Client: What is the target?

Consultant: It is HPr, a bacterial phosphocarrier protein, here from Oscillospiraceae.

Client: The target sequence is: MFTAQITVPNETGLHARPASALVRLCKQYQSSIHIRHGELDIDAKSIVRLLACGLSQHARIELVVEGEDEAEAGSAVAEFIRSLTD

The starting design, a 93-residue minibinder, is: SLVEEIERLAREIRRLPRREREARMRRFARLLARVRDREDIRRLFRRQGRILHEDGLGSPDEEYERFEEEVAAVLDRGDYELLRRFLRNLVAQ

Backbone model:
């Protein structure tokens, strides 16, 4: 199991454009990829769930990745979120 | 109708500066909570799917089809609160 704690860095957060790109990235991997924020546990392969969560600047999330390719998936997704800019 | 009122309110909200949206966003959320009909929810999502396309959801036809499939699956589960939150957050962007 891969886990990482990430703070969303950019002012606009995971709005429609980066959320769509993140979903496409996550779908390249076989692993289960979830983002936890407060009491929410979000399937990162779902554009509806990602946007419904409303992950904005300073949101503290936990990335949880589990599966055959969890190390590659976890590293890629963590880097994507940490690299977000406006 | 309720759907027409919701769509009109969404357009009003997007024209306002962010600092002036709060009251209308509260009304928008209250109206959304009243939508229970599957076809009404589907109509709202079709209209708002255009917004996702404009914000770079990818290839319009292919990504829009995947979006519609996901919405249909959420509707089949009856998770209307998820859909309401999605619409609220999309309009607020």
């Amino acid at each position: 199991m891969f886990t990482a704690q990430i703070t969303v860095p950019n002012e606009t957060g995971l709005h429609a454009r980066p959320a769509s790109a993140l979903v496409r990235l996550c779908k390249q991997y076989q692993s289960s990829i979830h983002i936890r924020h407060g009491e929410l546990d979000i399937d990162a392969k779902s554009i509806v769930r990602l946007l419904a969560c409303g992950l904005s600047q300073h949101a503290r999330i936990e990335l949880v990745v589990e599966g055959e390719d969890e190390a590659e998936a976890g590293s890629a997704v963590a880097e994507f979120i940490r690299s977000l800019t406006d | 109708s309720l759907v027409e009122e919701i769509e009109r309110l969404a357009r009003e909200i997007r024209r306002l500066p962010r600092r002036e949206r709060e009251a209308r966003m509260r009304r928008f959320a209250r109206l959304l909570a009243r939508v229970r009909d599957r076809e009404d929810i589907r109509r709202l999502f079709r209209r708002q799917g255009r917004i996702l396309h404009e914000d770079g959801l990818g290839s319009p036809d292919e990504e829009y089809e995947r979006f519609e499939e996901e919405v249909a699956a959420v509707l089949d589960r009856g998770d209307y609160e998820l859909l309401r939150r999605f619409l609220r957050n999309l309009v607020a962007q």

Where does it sit?

Consultant: On a mostly helical face of the target, spanning His15 to Lys27 and Ser46 to Gly54. All structures and outcomes here are computed predictions, plausible but untested by experiment.

Client: The first trial gives the binder glutamine in place of Arg85, isoleucine in place of Phe86 and tyrosine in place of Asn89.

Consultant: It is predicted to bind more weakly, with no reliable pose. The original residues all meet the target's Ala52, and Arg85 and Asn89 hydrogen-bond to its backbone, so the substitutions may unsettle a shared foothold.

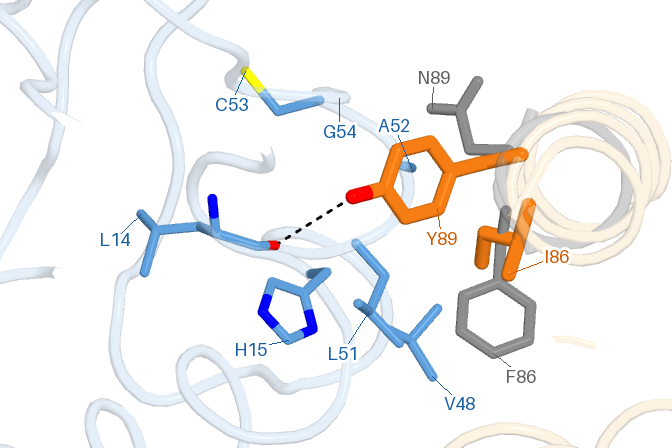
Tyrosine in place of Asn89 and isoleucine in place of Phe86 near the target's Leu51 and Ala52, with old side chains gray, new ones orange and target residues blue. Only one of the repeated predictions is pictured each time, with dashes for its possible hydrogen bonds; only those that persist from model to model count as bonds in the text.

Client: What about tryptophan in place of both Gly56 and Glu70, with valine in place of Arg85?

Consultant: Much weaker binding is predicted, and placement is uncertain. Glu70 hydrogen-bonds to the target's Ser46 and Ile47 backbone, a role that bulky tryptophan probably cannot fill.

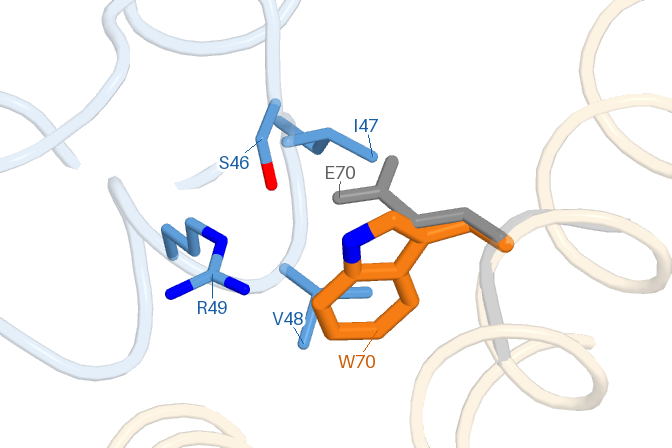
Tryptophan in place of Glu70, overlaid on the earlier pose near the target's Ser46.

Client: And isoleucine in place of Glu70, with aspartate in place of Phe86?

Consultant: This is predicted to bind far more weakly, without a dependable pose. Position 70 loses its hydrogen-bonding group, while a charge replaces the ring against the target's nonpolar Val48, Leu51 and Ala52. Either could be costly.

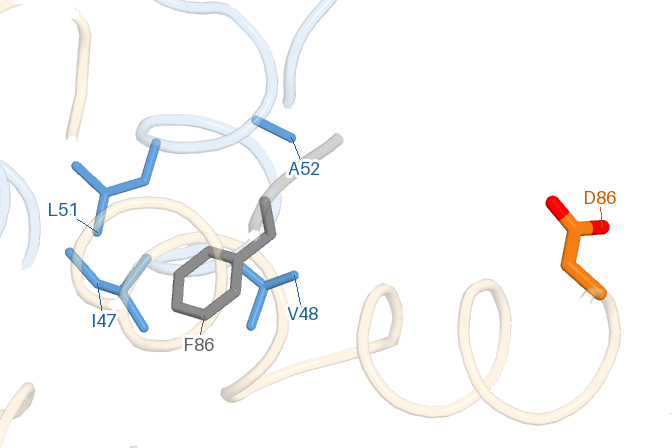
Aspartate in place of Phe86, overlaid on the earlier pose near the target's Val48 and Leu51.

Client: Tyrosine in place of Leu57, and arginine in place of Leu83?

Consultant: Predicted binding is much weaker, and the pose is unresolved. Leu57 rests against the target's Ser20, and Leu83 grazes its Val48. Larger, more polar replacements may not fit.

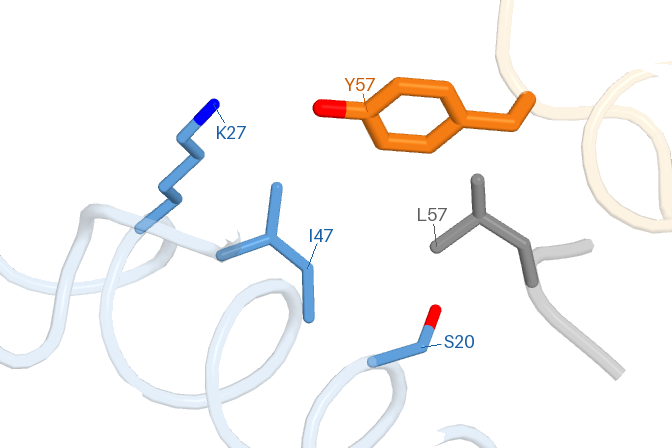
Tyrosine in place of Leu57, overlaid on the earlier pose near the target's Ser20.

Client: Tyrosine in place of Arg85, and histidine in place of Gln93?

Consultant: The pair is predicted to bind much more weakly, with no trustworthy placement. Rings may substitute poorly for the flexible chains that reach the target's Ala52 and His15.

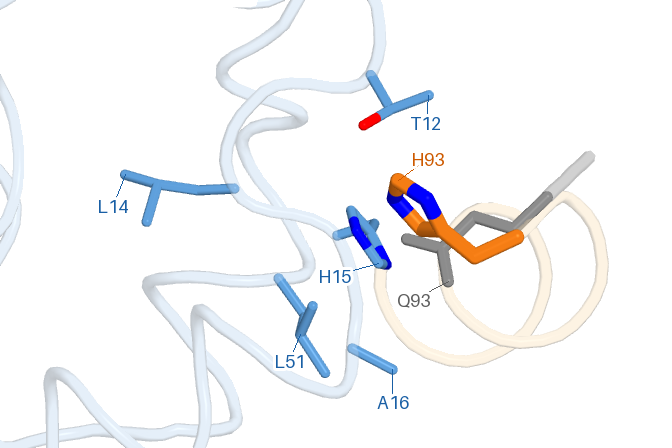
Histidine in place of Gln93 near the target's His15.

Client: Aspartate in place of Arg66, isoleucine in place of Val74, and valine in place of Leu82?

Consultant: This is predicted to bind more tightly, and becomes the working design. On the binder's fourth helix, Asp66 turns a like-charge encounter with the target's Lys27 into a salt bridge, and the longer Ile74 reaches the target's Val48 and Arg49. Val82 keeps contact with that arginine, which also pairs with the binder's Asp79. Better charge matching and packing may both contribute.

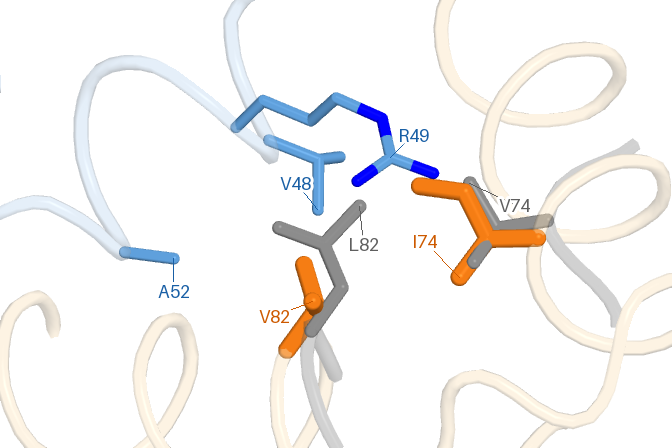
Valine in place of Leu82 and isoleucine in place of Val74 near the target's Val48 and Arg49.

Client: From there, asparagine in place of Val82 and tryptophan in place of Phe86?

Consultant: Weaker binding is predicted. Asn82 leaves the target's Arg49, and Trp86 keeps Ala52 but loses Val48 and Leu51. The binder shifts, breaking its Asp66 salt bridge, perhaps because the larger ring fits poorly.

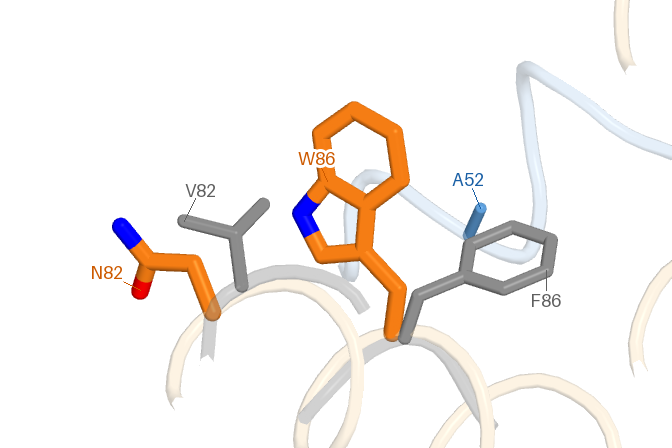
Tryptophan in place of Phe86 and asparagine in place of Val82 near the target's Ala52, with the old binder overlaid on the new pose.

Client: Aspartate in place of Glu20, and leucine in place of Ser59?

Consultant: The result is predicted to bind much more tightly, so both carry forward. In a binder loop, Ser59 only brushes the target's Arg24, whereas Leu59 lies against both Ser20 and Arg24. The neighboring Leu57 also reaches the target's Ile47. Added nonpolar packing is the likely explanation, since binder position 20 makes no lasting contact, though neither substitution appears alone.

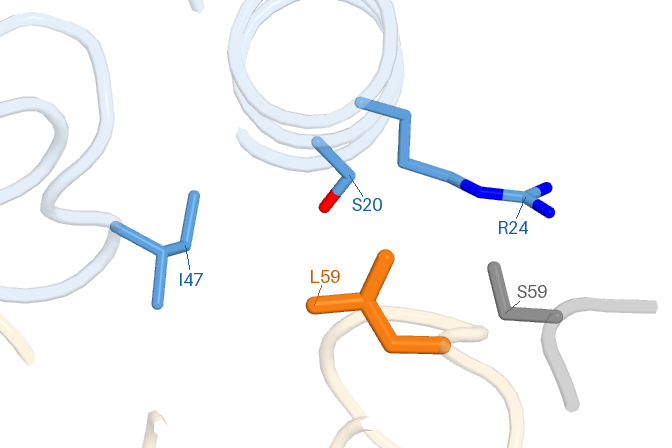
Leucine in place of Ser59 near the target's Ser20 and Arg24.

Client: Glutamate in place of Asp55, tryptophan in place of Val82, and valine in place of Phe86?

Consultant: They are predicted to weaken binding greatly. Trp82 reaches the target's Leu40 and Ile42, but the small Val86 gives up Val48 and Leu51, and Glu55 loses a faint contact with Arg17. The new contacts apparently do not compensate.

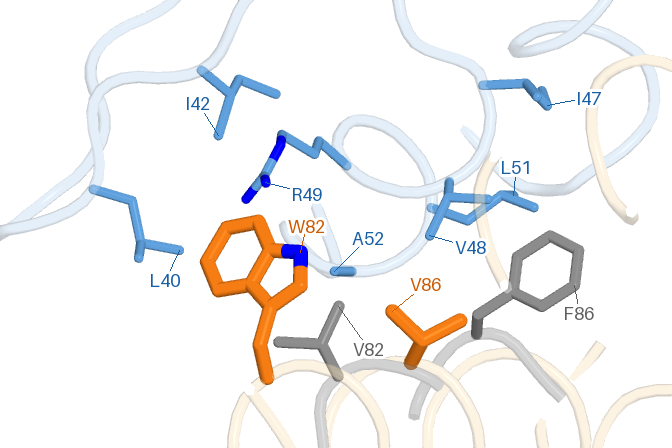
Tryptophan in place of Val82 and valine in place of Phe86 near the target's Leu40, Val48 and Ala52.

Client: Glutamate in place of Arg36, alanine in place of Gln48, and aspartate in place of Glu70?

Consultant: This variant is predicted to bind more weakly. The shorter Asp70 hydrogen-bonds to the target's Ser46 but loses the backbone of Ile47, Val48 and Arg49. The other two positions lack steady target contacts, leaving their share unclear.

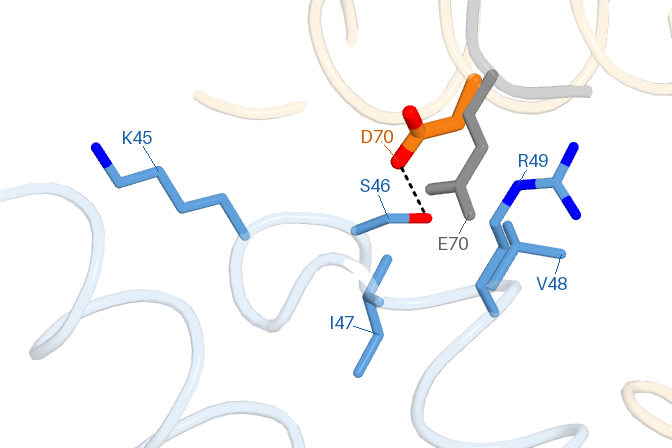
Aspartate in place of Glu70 near the target's Ser46 and Ile47.

Client: Suppose glutamate goes in place of Arg38 instead, again with alanine in place of Gln48 and aspartate in place of Glu70?

Consultant: Then predicted binding is far weaker than the working design's. Asp70 now retains bonds to the target's Ile47 and Val48 backbone, and Glu38 makes no steady contact, but the binder's Leu57 loses Ile47 and its Leu59 loses Arg24. Position 70 alone seems not to explain the drop.

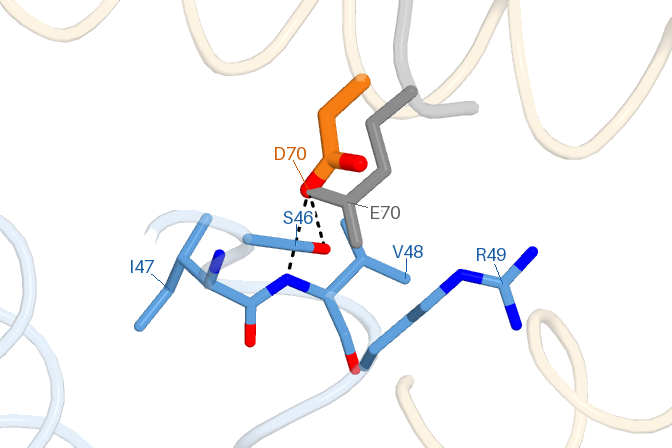
Aspartate in place of Glu70 near the target's Ser46 to Arg49.

Client: Methionine in place of Leu57, and leucine in place of Val71?

Consultant: Expect much weaker binding. Met57 trades the target's Ser20 and Ile47 for Ala16, Leu71 loses a light touch on Val48, and the binder's Leu59 comes away. Even similar side chains may disturb this packing.

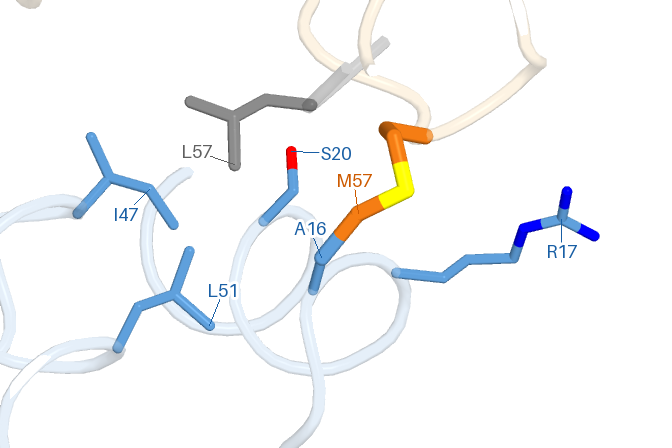
Methionine in place of Leu57 near the target's Ala16 and Ile47.

Client: Valine in place of Arg47, and glutamate in place of Asp61?

Consultant: This too is predicted to bind far more weakly. Neither position steadily touches the target, before or after, yet the binder's Leu57 and Leu59 lose packing. The effect is presumably indirect.

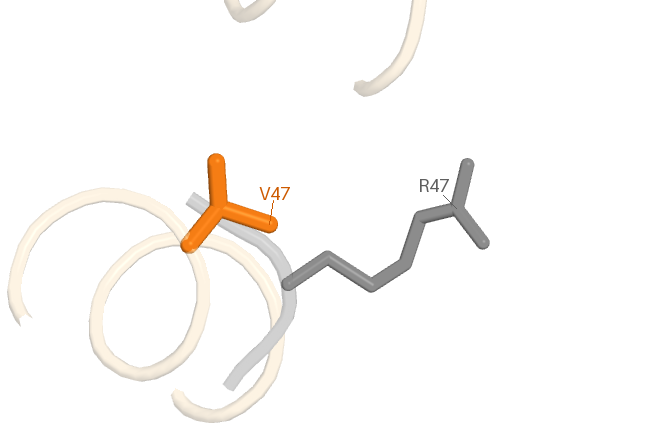
Valine in place of the binder's Arg47, with the old binder overlaid on the new pose and no target residue close enough to draw.

Client: Aspartate in place of Glu70, with proline in place of Val91?

Consultant: Tighter binding is predicted, making this the working design. Asp70 hydrogen-bonds to the target's Ser46 and the backbone of Ile47 and Val48, while Pro91 makes no steady contact. The binder's Leu57 moves onto the target's Ala16 and Leu51, and its Leu59 onto Arg17. Since Asp70 also appears in variants predicted to bind more weakly, its value may depend on the accompanying substitutions.

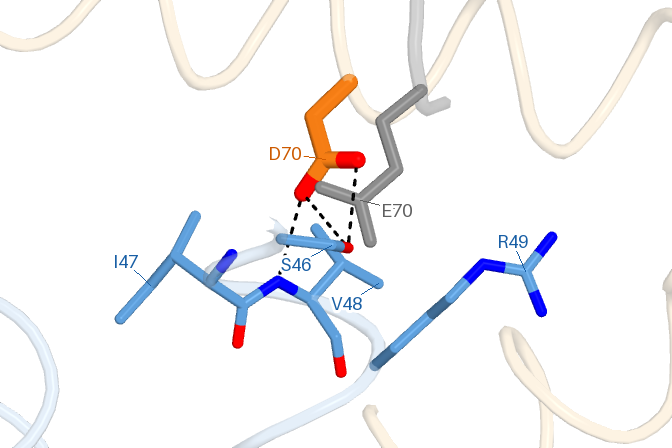
Aspartate in place of Glu70 beside the target's Ser46, Ile47 and Val48.

Client: Isoleucine in place of Leu57, and methionine in place of Phe86?

Consultant: That is predicted to bind much more weakly. Ile57 keeps the target's Leu51 but loses Ala16. Met86 preserves the ring's contacts and adds Ala52, so side-chain shape may matter beyond simply touching.

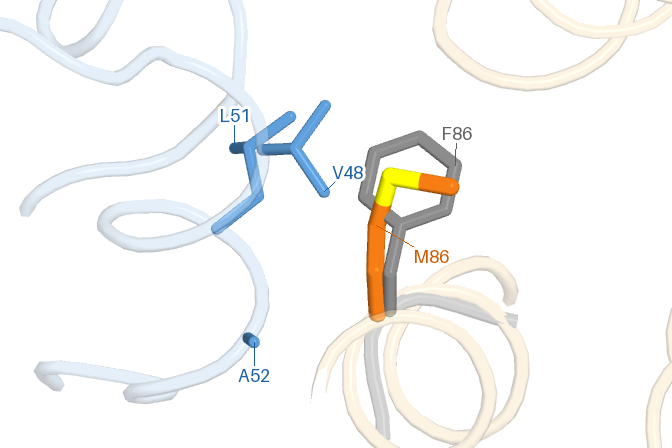
Methionine in place of Phe86 near the target's Val48, Leu51 and Ala52.

Client: Leucine in place of Glu63, and histidine in place of Arg85?

Consultant: Predicted binding weakens sharply. Leu63 still touches the target's Arg24 but cannot form glutamate's salt bridge to it or hydrogen bond to Ser20. His85 retains the Ala52 contact, making the lost polar bonds the likelier cause.

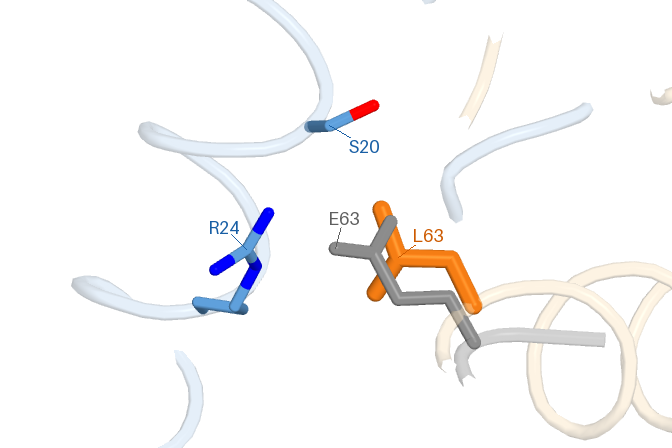
Leucine in place of Glu63 near the target's Ser20 and Arg24.

Client: Phenylalanine in place of Leu57, and aspartate in place of Glu63?

Consultant: Again, much weaker binding is predicted. Asp63 keeps both polar bonds but no longer nestles against the target's Arg24. Phe57 loses the target's Ala16, and Leu59 loses Arg17 and Ser20. Preserving charge appears insufficient when packing suffers.

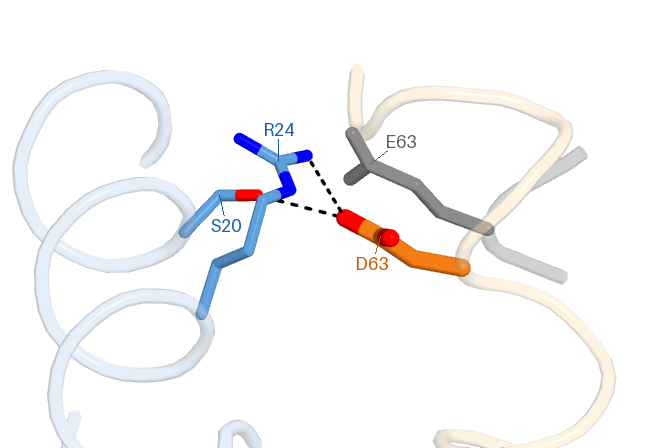
Aspartate in place of Glu63 near the target's Ser20 and Arg24.

Client: Alanine in place of Asp70, and aspartate in place of Asn89?

Consultant: The design is predicted to bind far more weakly, with no reliable pose. Alanine's side chain cannot accept hydrogen bonds around the target's Ser46, and aspartate cannot donate them to the backbone of Leu51 and Ala52. Both anchors are probably compromised.

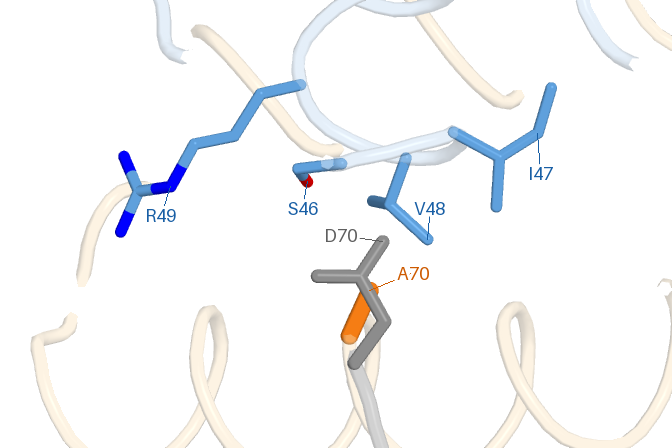
Alanine in place of Asp70, overlaid on the earlier pose near the target's Ser46.

Client: Aspartate in place of Glu39, phenylalanine in place of Leu59, and glutamate in place of Asp70?

Consultant: Far weaker binding is predicted. Phe59 leaves the target's Arg17 for Ile47 and Leu51, possibly displacing the binder's Leu57, which loses Leu51. Glu70 lacks the bond to the target's Val48 backbone, and Asp39 makes no steady contact.

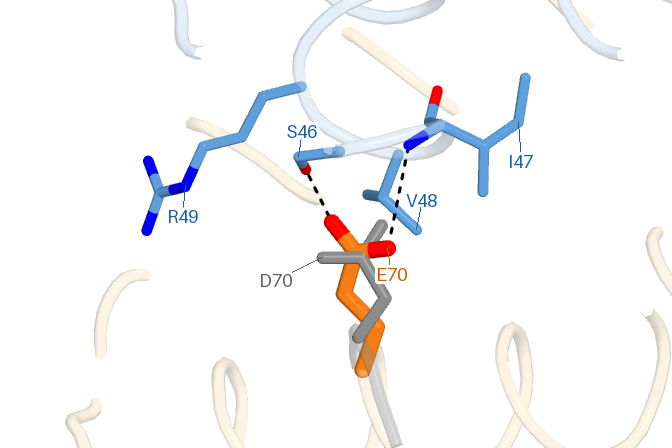
Glutamate in place of Asp70 near the target's Ser46 and Val48.

Client: Which design is best overall?

Consultant: The one carrying Asp20, Leu59, Asp66, Asp70, Ile74, Val82 and Pro91. It has a confidently modelled interface and is predicted to bind much more tightly than the start.

Its sequence is: SLVEEIERLAREIRRLPRRDREARMRRFARLLARVRDREDIRRLFRRQGRILHEDGLGLPDEEYEDFEEDVAAILDRGDYEVLRRFLRNLPAQ

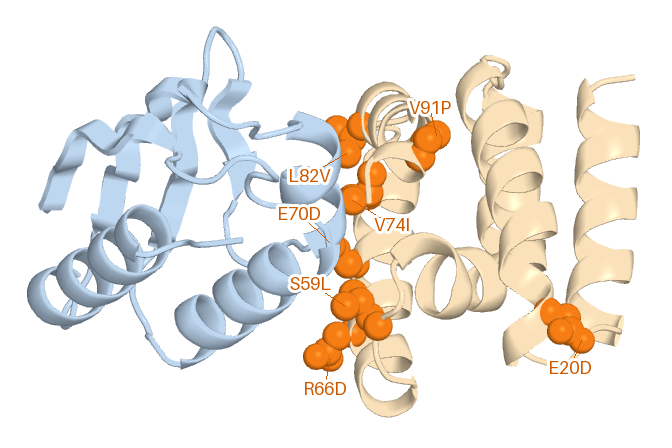
The final complex, with the target pale blue, the binder pale orange and side chains that differ from the start as orange spheres.

Client: So what does this target want from a binder?

Consultant: The predictions favor closely fitted nonpolar side chains: Leu57 against the target's Ala16 and Leu51, Leu59 against its Arg17 and Ser20, and Phe67, Ile74, Val82 and Phe86 around its Val48, Arg49 and Leu51.

They also favor acids facing the target's positive charges: Glu63 for Arg24, Asp66 for Lys27 and Asp79 for Arg49. Binder position 70 suits an acid that accepts hydrogen bonds around the target's Ser46, while Asn89 bonds to the backbone of its Leu51 and Ala52.

They argue against removing those polar groups, replacing Leu57, Phe86 or Arg85, or assuming that substitutions away from the interface are harmless. Because every trial combines substitutions, each single-position preference remains an inference.